Student: How can a nanobody grip a surface where lysines crowd around isoleucines and tyrosines, mixing positive charge with greasy side chains? That is the problem posed by this DUF393 domain-containing protein from Alphaproteobacteria.

The target: MKKVFYDGNCPICKREIEVYKKLNQNKSIRWYNIYNNNKALKIINKSREECLKAFHVIDKNIIYKETDAFFILWKDIKYFRILYYLFNFKIIKFFLNFIYKIYANYRYNKLYKNK

The starting nanobody: QVQLQESGGGLVAAGGSLRLSCAASGNTSNIDTMGWYRQAPGKERELVASITRRGSINYADSVKGRFTISRDNAKNTVYLAMASLKPEDTAVYYCAAITAAGRYYGTGYRIEYIYWGQGTQVTVSS

This is the structural model for those sequences.
């Protein structure tokens, strides 16, 4: 069973997850909004900060984060699985993850740093 | 590459105590977090308690003050002392170990693997 952990307080993240839910072709996926949800944080056993800073997916006893988490999810999402097969190469994911980390740090600081 | 062997489950009356233990073997040098999860019938597997190599502890709210987790890093063994047991604590208890995965190249970089024990039944009679 695949478990997806997302920030439901982030407008862009929430909209993205809603699209994924509509196109999802794997009924075994469980979707956990981690914002103000200690129960979800206990399932993944990670801090609130870790989960707000990065997207996480658990699949087959592996915890994926950041770009790897998106790619493992996209395998089960209609239309998005094409992105998996086109771009799921070590070098490409390495550079995409640098870009993701810059964006994710900016997003986290904008939403949560002044709190 | 990590094997987990659990012991200590069983049947106990409400208000009683049990002590679970779980020994890790194999490639244990990368184990950062060990802990206990439980799964009751019809429910998802949930964290009970975890402890990191450095001693940082995380408990489920439902067990705080009743359960105590401890760890022997030399033996790669984690213990769960369960006191004041309630029928609601009835579940299969699974030992878990999480490795701090390697560097970011291919599948081995910044990937965390979760290893599970076979599970041990804890039944608390009312």

Tutor: Every effect on binding described here comes from a computed assessment of a modelled structure, not from an experiment. Numbering is sequential along each chain. At the start, the nanobody's framework and CDR2 meet target Arg30, Tyr32, Lys42 and Asn45, while CDR3 runs along the target's Asn61 to Ile63 stretch. Each round mutates the template, our best nanobody so far.

Student: What happens with Glu112 to Val and Ile114 to Ser?

Tutor: These CDR3 residues pair backbones with target Ile63 and Asn61 respectively, and Glu112 forms a salt bridge with target Lys46. Predicted affinity falls sharply. No reliable pose emerges, perhaps because charge pairing and hydrophobic contact disappear together.

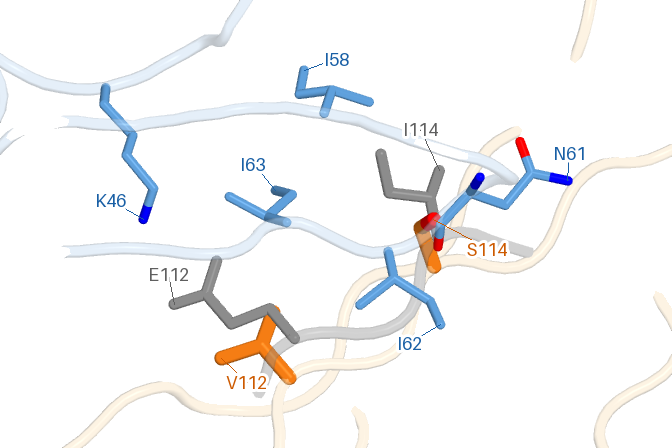
Glu112 to Val and Ile114 to Ser overlaid on the template's pose, old side chains gray and new orange, with target Lys46, Asn61 and Ile63 blue. Dashes in these pictures mark polar contacts in a single prediction; the description keeps to bonds found in a majority of the models.

Student: And Ser50 to Pro, Tyr104 to Lys and Tyr113 to Leu?

Tutor: Ser50 in CDR2 hydrogen-bonds to target Asn45; in CDR3, Tyr104 grazes target Asp68 and Tyr113 rests against Ile62. The variant is predicted to bind far worse. It cannot be placed confidently. Proline removes a hydroxyl and may distort the backbone, though its effect is not isolated.

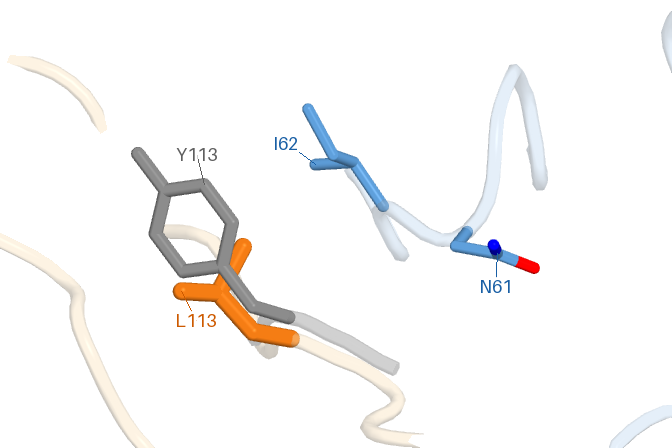
Tyr113 to Leu beside target Asn61 and Ile62.

Student: What about Ala101 to Pro, Thr107 to Ser and Tyr113 to Thr?

Tutor: Of these CDR3 residues, only Tyr113 steadily touches the target, at Ile62. Predicted binding is improved, making this the template. Pro101 makes no steady contact, Ser107 brushes target Asp68, and Thr113 skims Asn61 and Ile62. These contacts do not explain the gain.

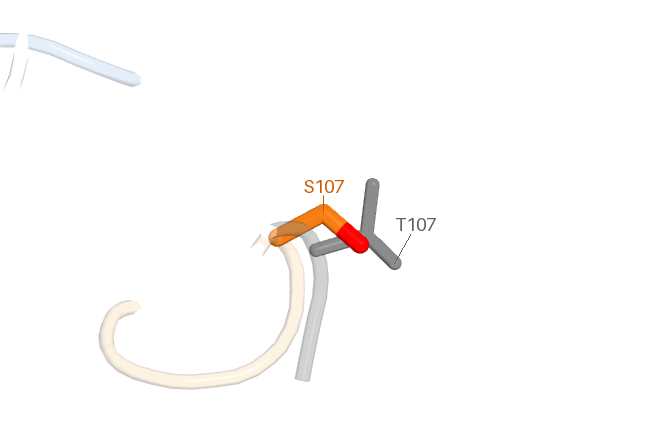
Thr107 to Ser, with no target residue near enough to draw.

Student: Next, Tyr105 to Gly and Ile111 to Gly?

Tutor: In CDR3, Tyr105 grazes target Lys90, and Ile111 lies against Ile62 and Tyr64. Predicted affinity rises, and both mutations are kept. The glycines touch little, but nanobody Tyr109 gains contact with target Phe71 and Asn88, and nanobody Glu44 with target Tyr32. Less bulk and more flexibility may let the loop settle.

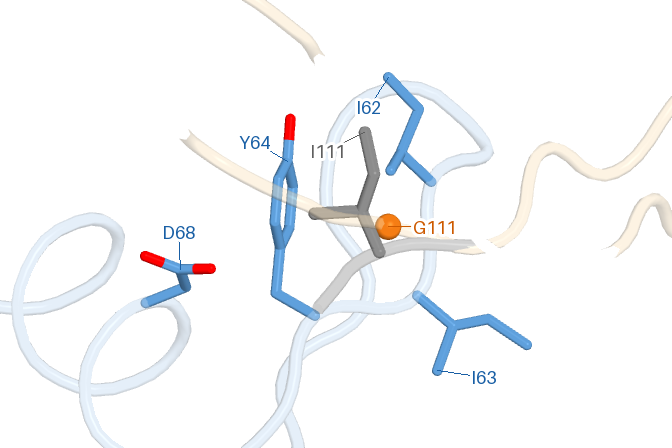
Ile111 to Gly near target Ile62, Ile63 and Tyr64.

Student: How about Tyr59 to Lys, Ser107 to Arg and Tyr109 to Met?

Tutor: In CDR2, Tyr59's backbone hydrogen-bonds to target Lys42. Ser107 now bonds to target Asn88 and Lys93, while Tyr109 touches those two plus Tyr64, Asp68, Phe71 and Ile72. The combination is computed to be favorable and becomes the template. Lys59 keeps the backbone bond, and Met109 retains target Tyr64, Asp68 and Ile72. Arg107 spreads across target Tyr84, Tyr85, Asn88 and Phe89, bonding to the backbones of Tyr85 and Asn88. Arginine's reach and hydrogen-bond donors may suit this helix end, but no mutation earns sole credit.

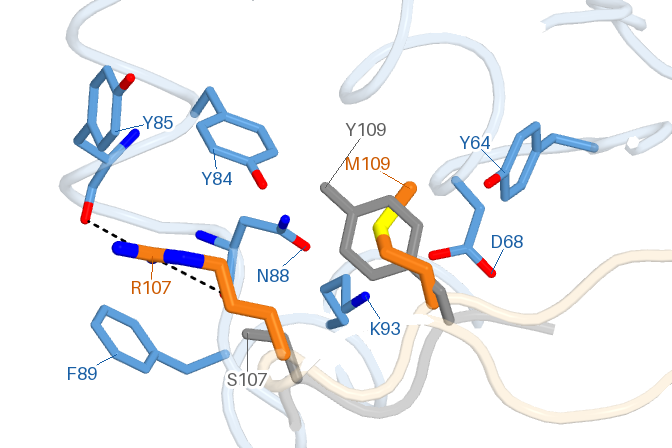
Tyr109 to Met and Ser107 to Arg among target Tyr64, Asp68, Tyr84 and Asn88.

Student: What of Arg107 to His and Glu112 to Met?

Tutor: Arg107 covers that helix end, and Glu112 pairs with target Lys46. Predicted binding is reduced. His107 loses target Tyr84 and Tyr85; Met112 keeps the backbone pairing without the salt bridge. Either loss could matter.

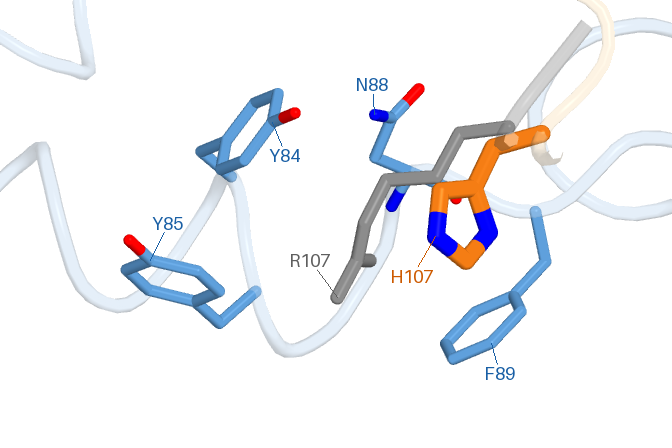
Arg107 to His near target Tyr84, Tyr85, Asn88 and Phe89.

Student: And Thr33 to Gly with Tyr104 to Ile?

Tutor: Thr33 in CDR1 just reaches target Asn45, and Tyr104 now leans on target Ile62. This design is predicted to bind better and takes over as template. Gly33 has no steady contact, while Ile104 still meets Ile62. A compact aliphatic side chain may fit better there, but the contacts leave the cause open.

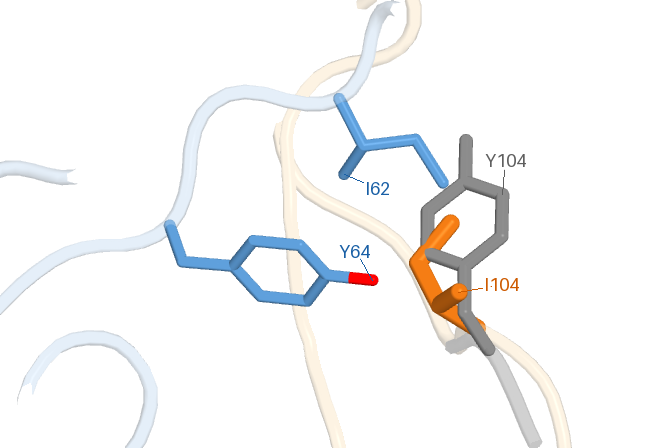
Tyr104 to Ile beside target Ile62 and Tyr64.

Student: What do Arg107 to Tyr and Met109 to Ser do?

Tutor: Arg107 lies against target Tyr84, Asn88 and Phe89, and Met109 against target Tyr64, Asp68 and Ile72. Predicted affinity falls. Tyr107 loses Tyr84 and the bond to Asn88. Ser109 trades its packing for a hydrogen bond to target Lys93, which nanobody Gly108 releases. Lost packing may outweigh Ile104's new contact with target Tyr64.

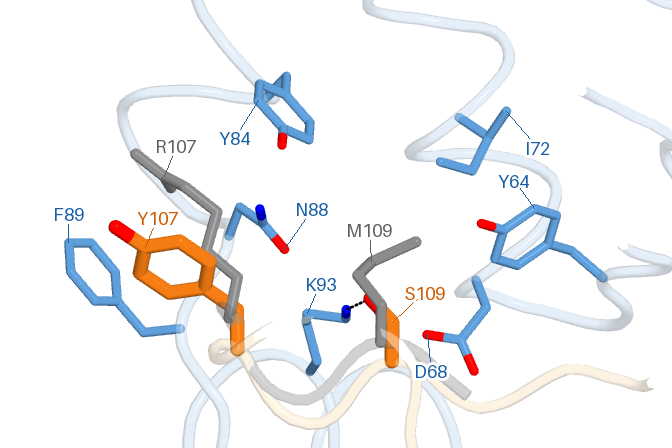
Arg107 to Tyr and Met109 to Ser among target Tyr64, Ile72, Asn88 and Lys93.

Student: Suppose we take Arg103 to Lys, Gly108 to Glu and Ile114 to Val?

Tutor: Arg103 in CDR3 sits near the like charge of target Lys90, Gly108's backbone bonds to Lys93, and Ile114 touches Asn61 and Ile63. Predicted binding is greatly reduced. Lys103 lacks steady contact. Glu108 and Val114 keep their backbone bonds, but valine loses packing against Asn61, and Arg107 lets go of target Phe89 and Lys93. Replacing glycine may disturb its neighbor.

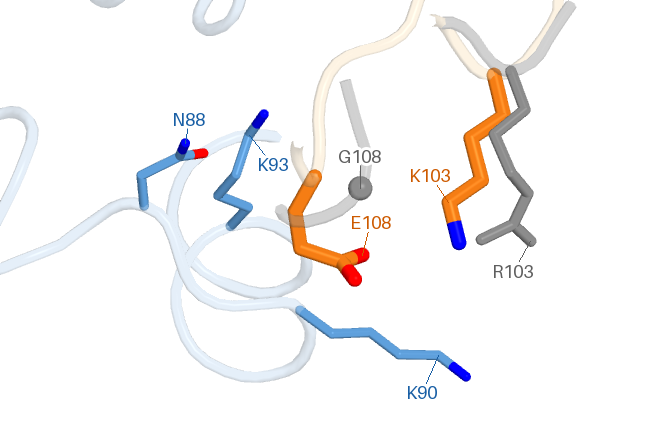
Gly108 to Glu and Arg103 to Lys near target Asn88, Lys90 and Lys93.

Student: Then Arg107 to Leu and Ile114 to Met?

Tutor: Arg107 hydrogen-bonds to target Asn88 and Lys93; Ile114 rests on target Asn61 and Ile63. The pair is computed to be unfavorable. Met114 preserves its contacts, whereas Leu107 only grazes the target, suggesting that leucine cannot replace arginine's reach and polar tip.

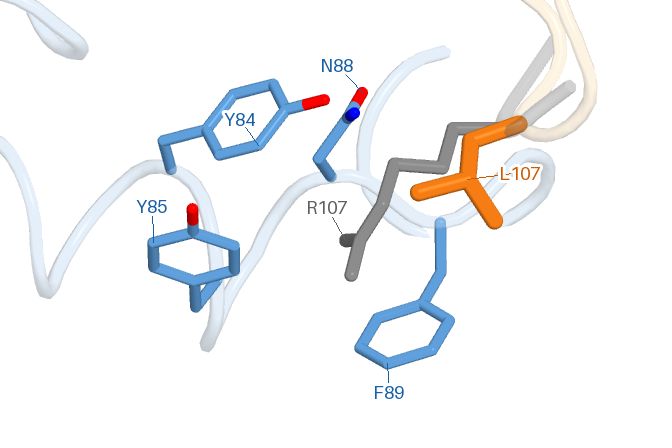
Arg107 to Leu beside target Tyr84, Asn88 and Phe89.

Student: And Arg107 to Leu with Thr113 to Ser and Ile114 to Leu?

Tutor: Arg107 and Ile114 start as before, and Thr113 skims target Asn61 and Ile62. This too is predicted to bind worse. Contacts at 113 and 114 persist, so the loose fit of Leu107 is again the likely cause.

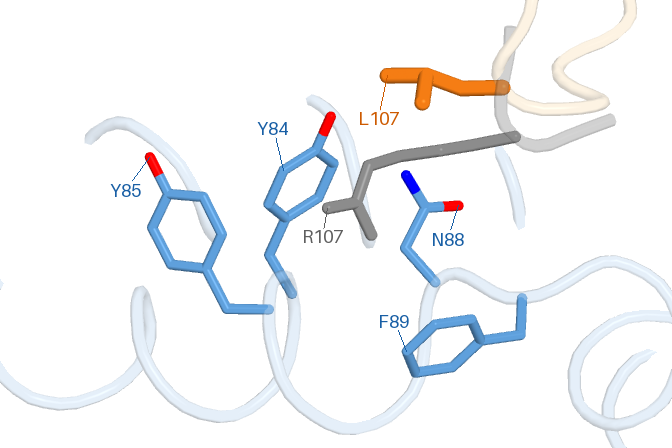
Arg107 to Leu with target Tyr84, Tyr85, Asn88 and Phe89.

Student: What about Arg107 to Ser and Met109 to Tyr?

Tutor: Arg107 covers the target's helix end, and Met109 its Tyr64 patch. Predicted binding is essentially unchanged, so the template stays. Ser107 keeps only its backbone bond to target Lys93, but Tyr109 adds target Phe71, Asn88 and Lys93, plausibly compensating. Since this restores an earlier pair, Lys59 may have contributed to the gain when it arrived with Arg107 and Met109.

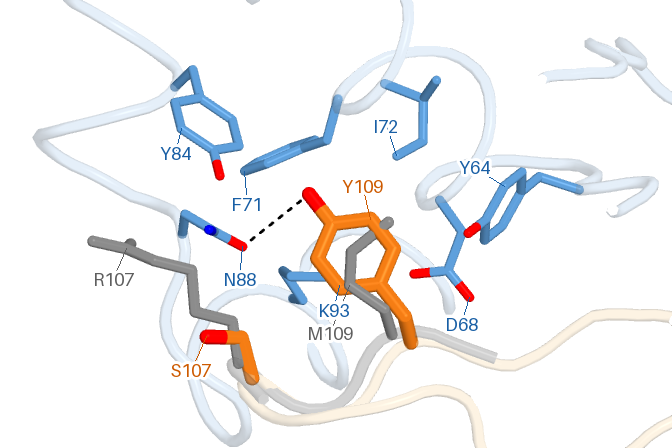
Met109 to Tyr and Arg107 to Ser among target Tyr64, Phe71, Asn88 and Lys93.

Student: How do Glu112 to Asp and Ile114 to Ser fare?

Tutor: Together the originals hold target Lys46, Asn61 and Ile63. Predicted affinity falls steeply. No dependable pose remains, so keeping the negative charge seems insufficient when both side chains shrink.

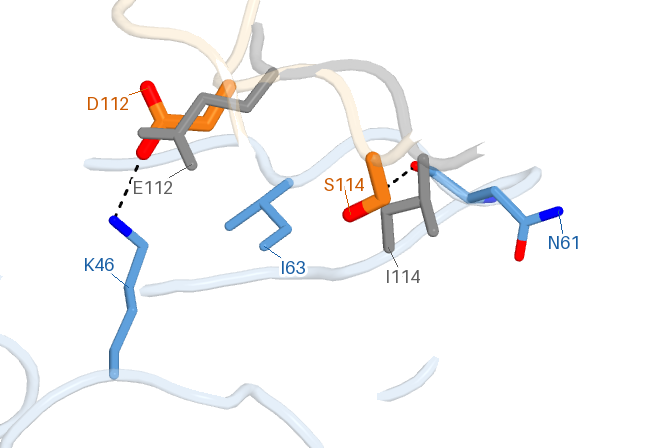
Glu112 to Asp and Ile114 to Ser near target Lys46, Asn61 and Ile63.

Student: And Arg107 to Asn, Gly108 to Ala and Glu112 to Asp?

Tutor: Arg107 bonds to target Asn88 and Lys93, Gly108 to Lys93, and Glu112 to Lys46 and Ile63. The set is computed to be strongly unfavorable. Asp112 keeps both interactions and Ala108 adds target Phe89 and Lys90, but Asn107 makes only faint contact. That loss, or strain from the other mutations, may be responsible.

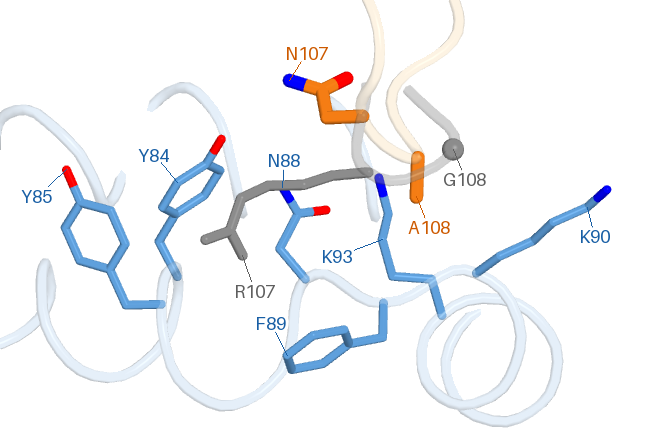
Arg107 to Asn and Gly108 to Ala near target Tyr84, Asn88, Phe89 and Lys90.

Student: What follows from Lys59 to Tyr, Arg103 to Asp and Ile104 to Tyr?

Tutor: Lys59's backbone bonds to target Lys42, Arg103 neighbors target Lys90, and Ile104 touches target Ile62. Predicted binding is reduced. Both tyrosines keep those contacts, and Asp103 finds no steady partner despite its opposite charge. Undoing two earlier mutations may be the cost, though the contacts do not show why.

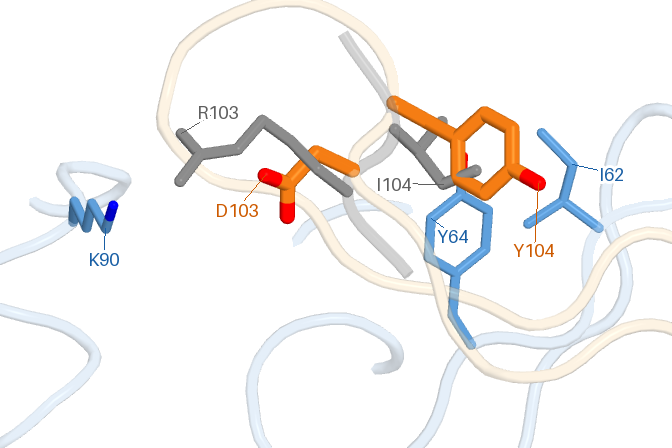
Ile104 to Tyr and Arg103 to Asp near target Ile62, Tyr64 and Lys90.

Student: What about Gly111 to Ile and Glu112 to Arg?

Tutor: Gly111 brushes target Ile62 and Ile63, and Glu112 pairs with target Lys46. The variant is predicted to bind much worse. Its placement is uncertain; arginine probably repels Lys46, and isoleucine may crowd the loop.

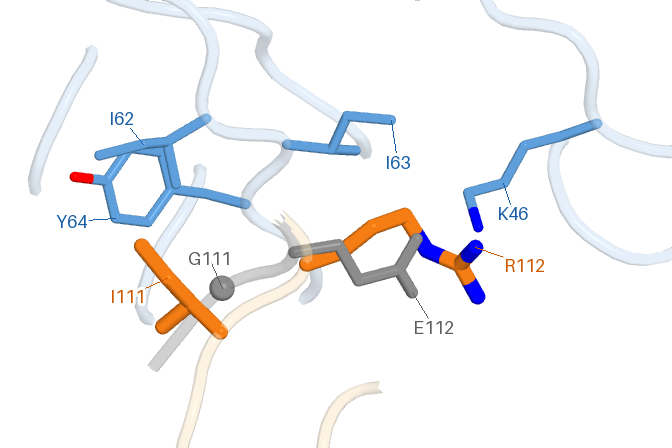
Gly111 to Ile and Glu112 to Arg overlaid on the template's pose near target Lys46, Ile62 and Ile63.

Student: Which design comes out best overall?

Tutor: The template that gains Gly33 and Ile104, also carrying Lys59, Pro101, Gly105, Arg107, Met109, Gly111 and Thr113. It is predicted to bind far better than the start, with a confidently modelled interface.

Its sequence: QVQLQESGGGLVAAGGSLRLSCAASGNTSNIDGMGWYRQAPGKERELVASITRRGSINKADSVKGRFTISRDNAKNTVYLAMASLKPEDTAVYYCAAITAPGRIGGRGMRGETIYWGQGTQVTVSS

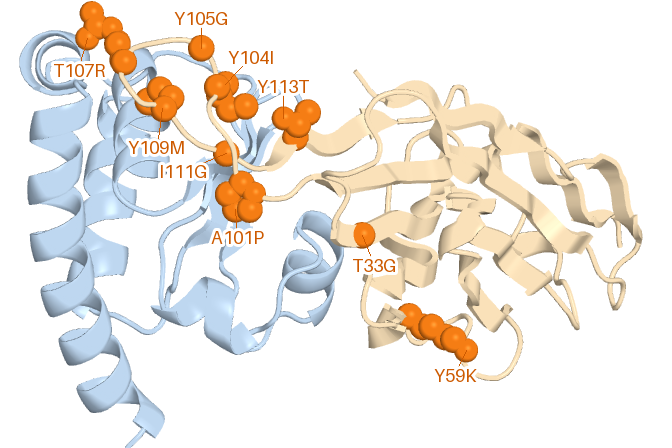
The final complex, target pale blue and nanobody pale orange, with side chains that differ from the start as orange spheres.

Student: So what does this target want from a binder?

Tutor: The predictions favor CDR3 backbone pairing with target Asn61 and Ile63, with glutamate at 112 facing Lys46 and a hydrophobic residue such as isoleucine at 114. They favor covering the target's Tyr64 and Asn88 region with either Arg107 and Met109 or Ser107 and Tyr109, alongside glycines at 108 and 111 and isoleucine at 104. Nanobody Glu44 pairs with target Lys3 and Arg30; Leu47 and polar Ser50 and Asn58 hold the target's Lys42 and Asn45 patch; and Trp116 bonds to target Asn61.

They disfavor removing or reversing the charge at 112, shrinking 114, putting proline at 50, and giving up the contacts at 107 without compensation. Each preference is an inference from mutations made in combination.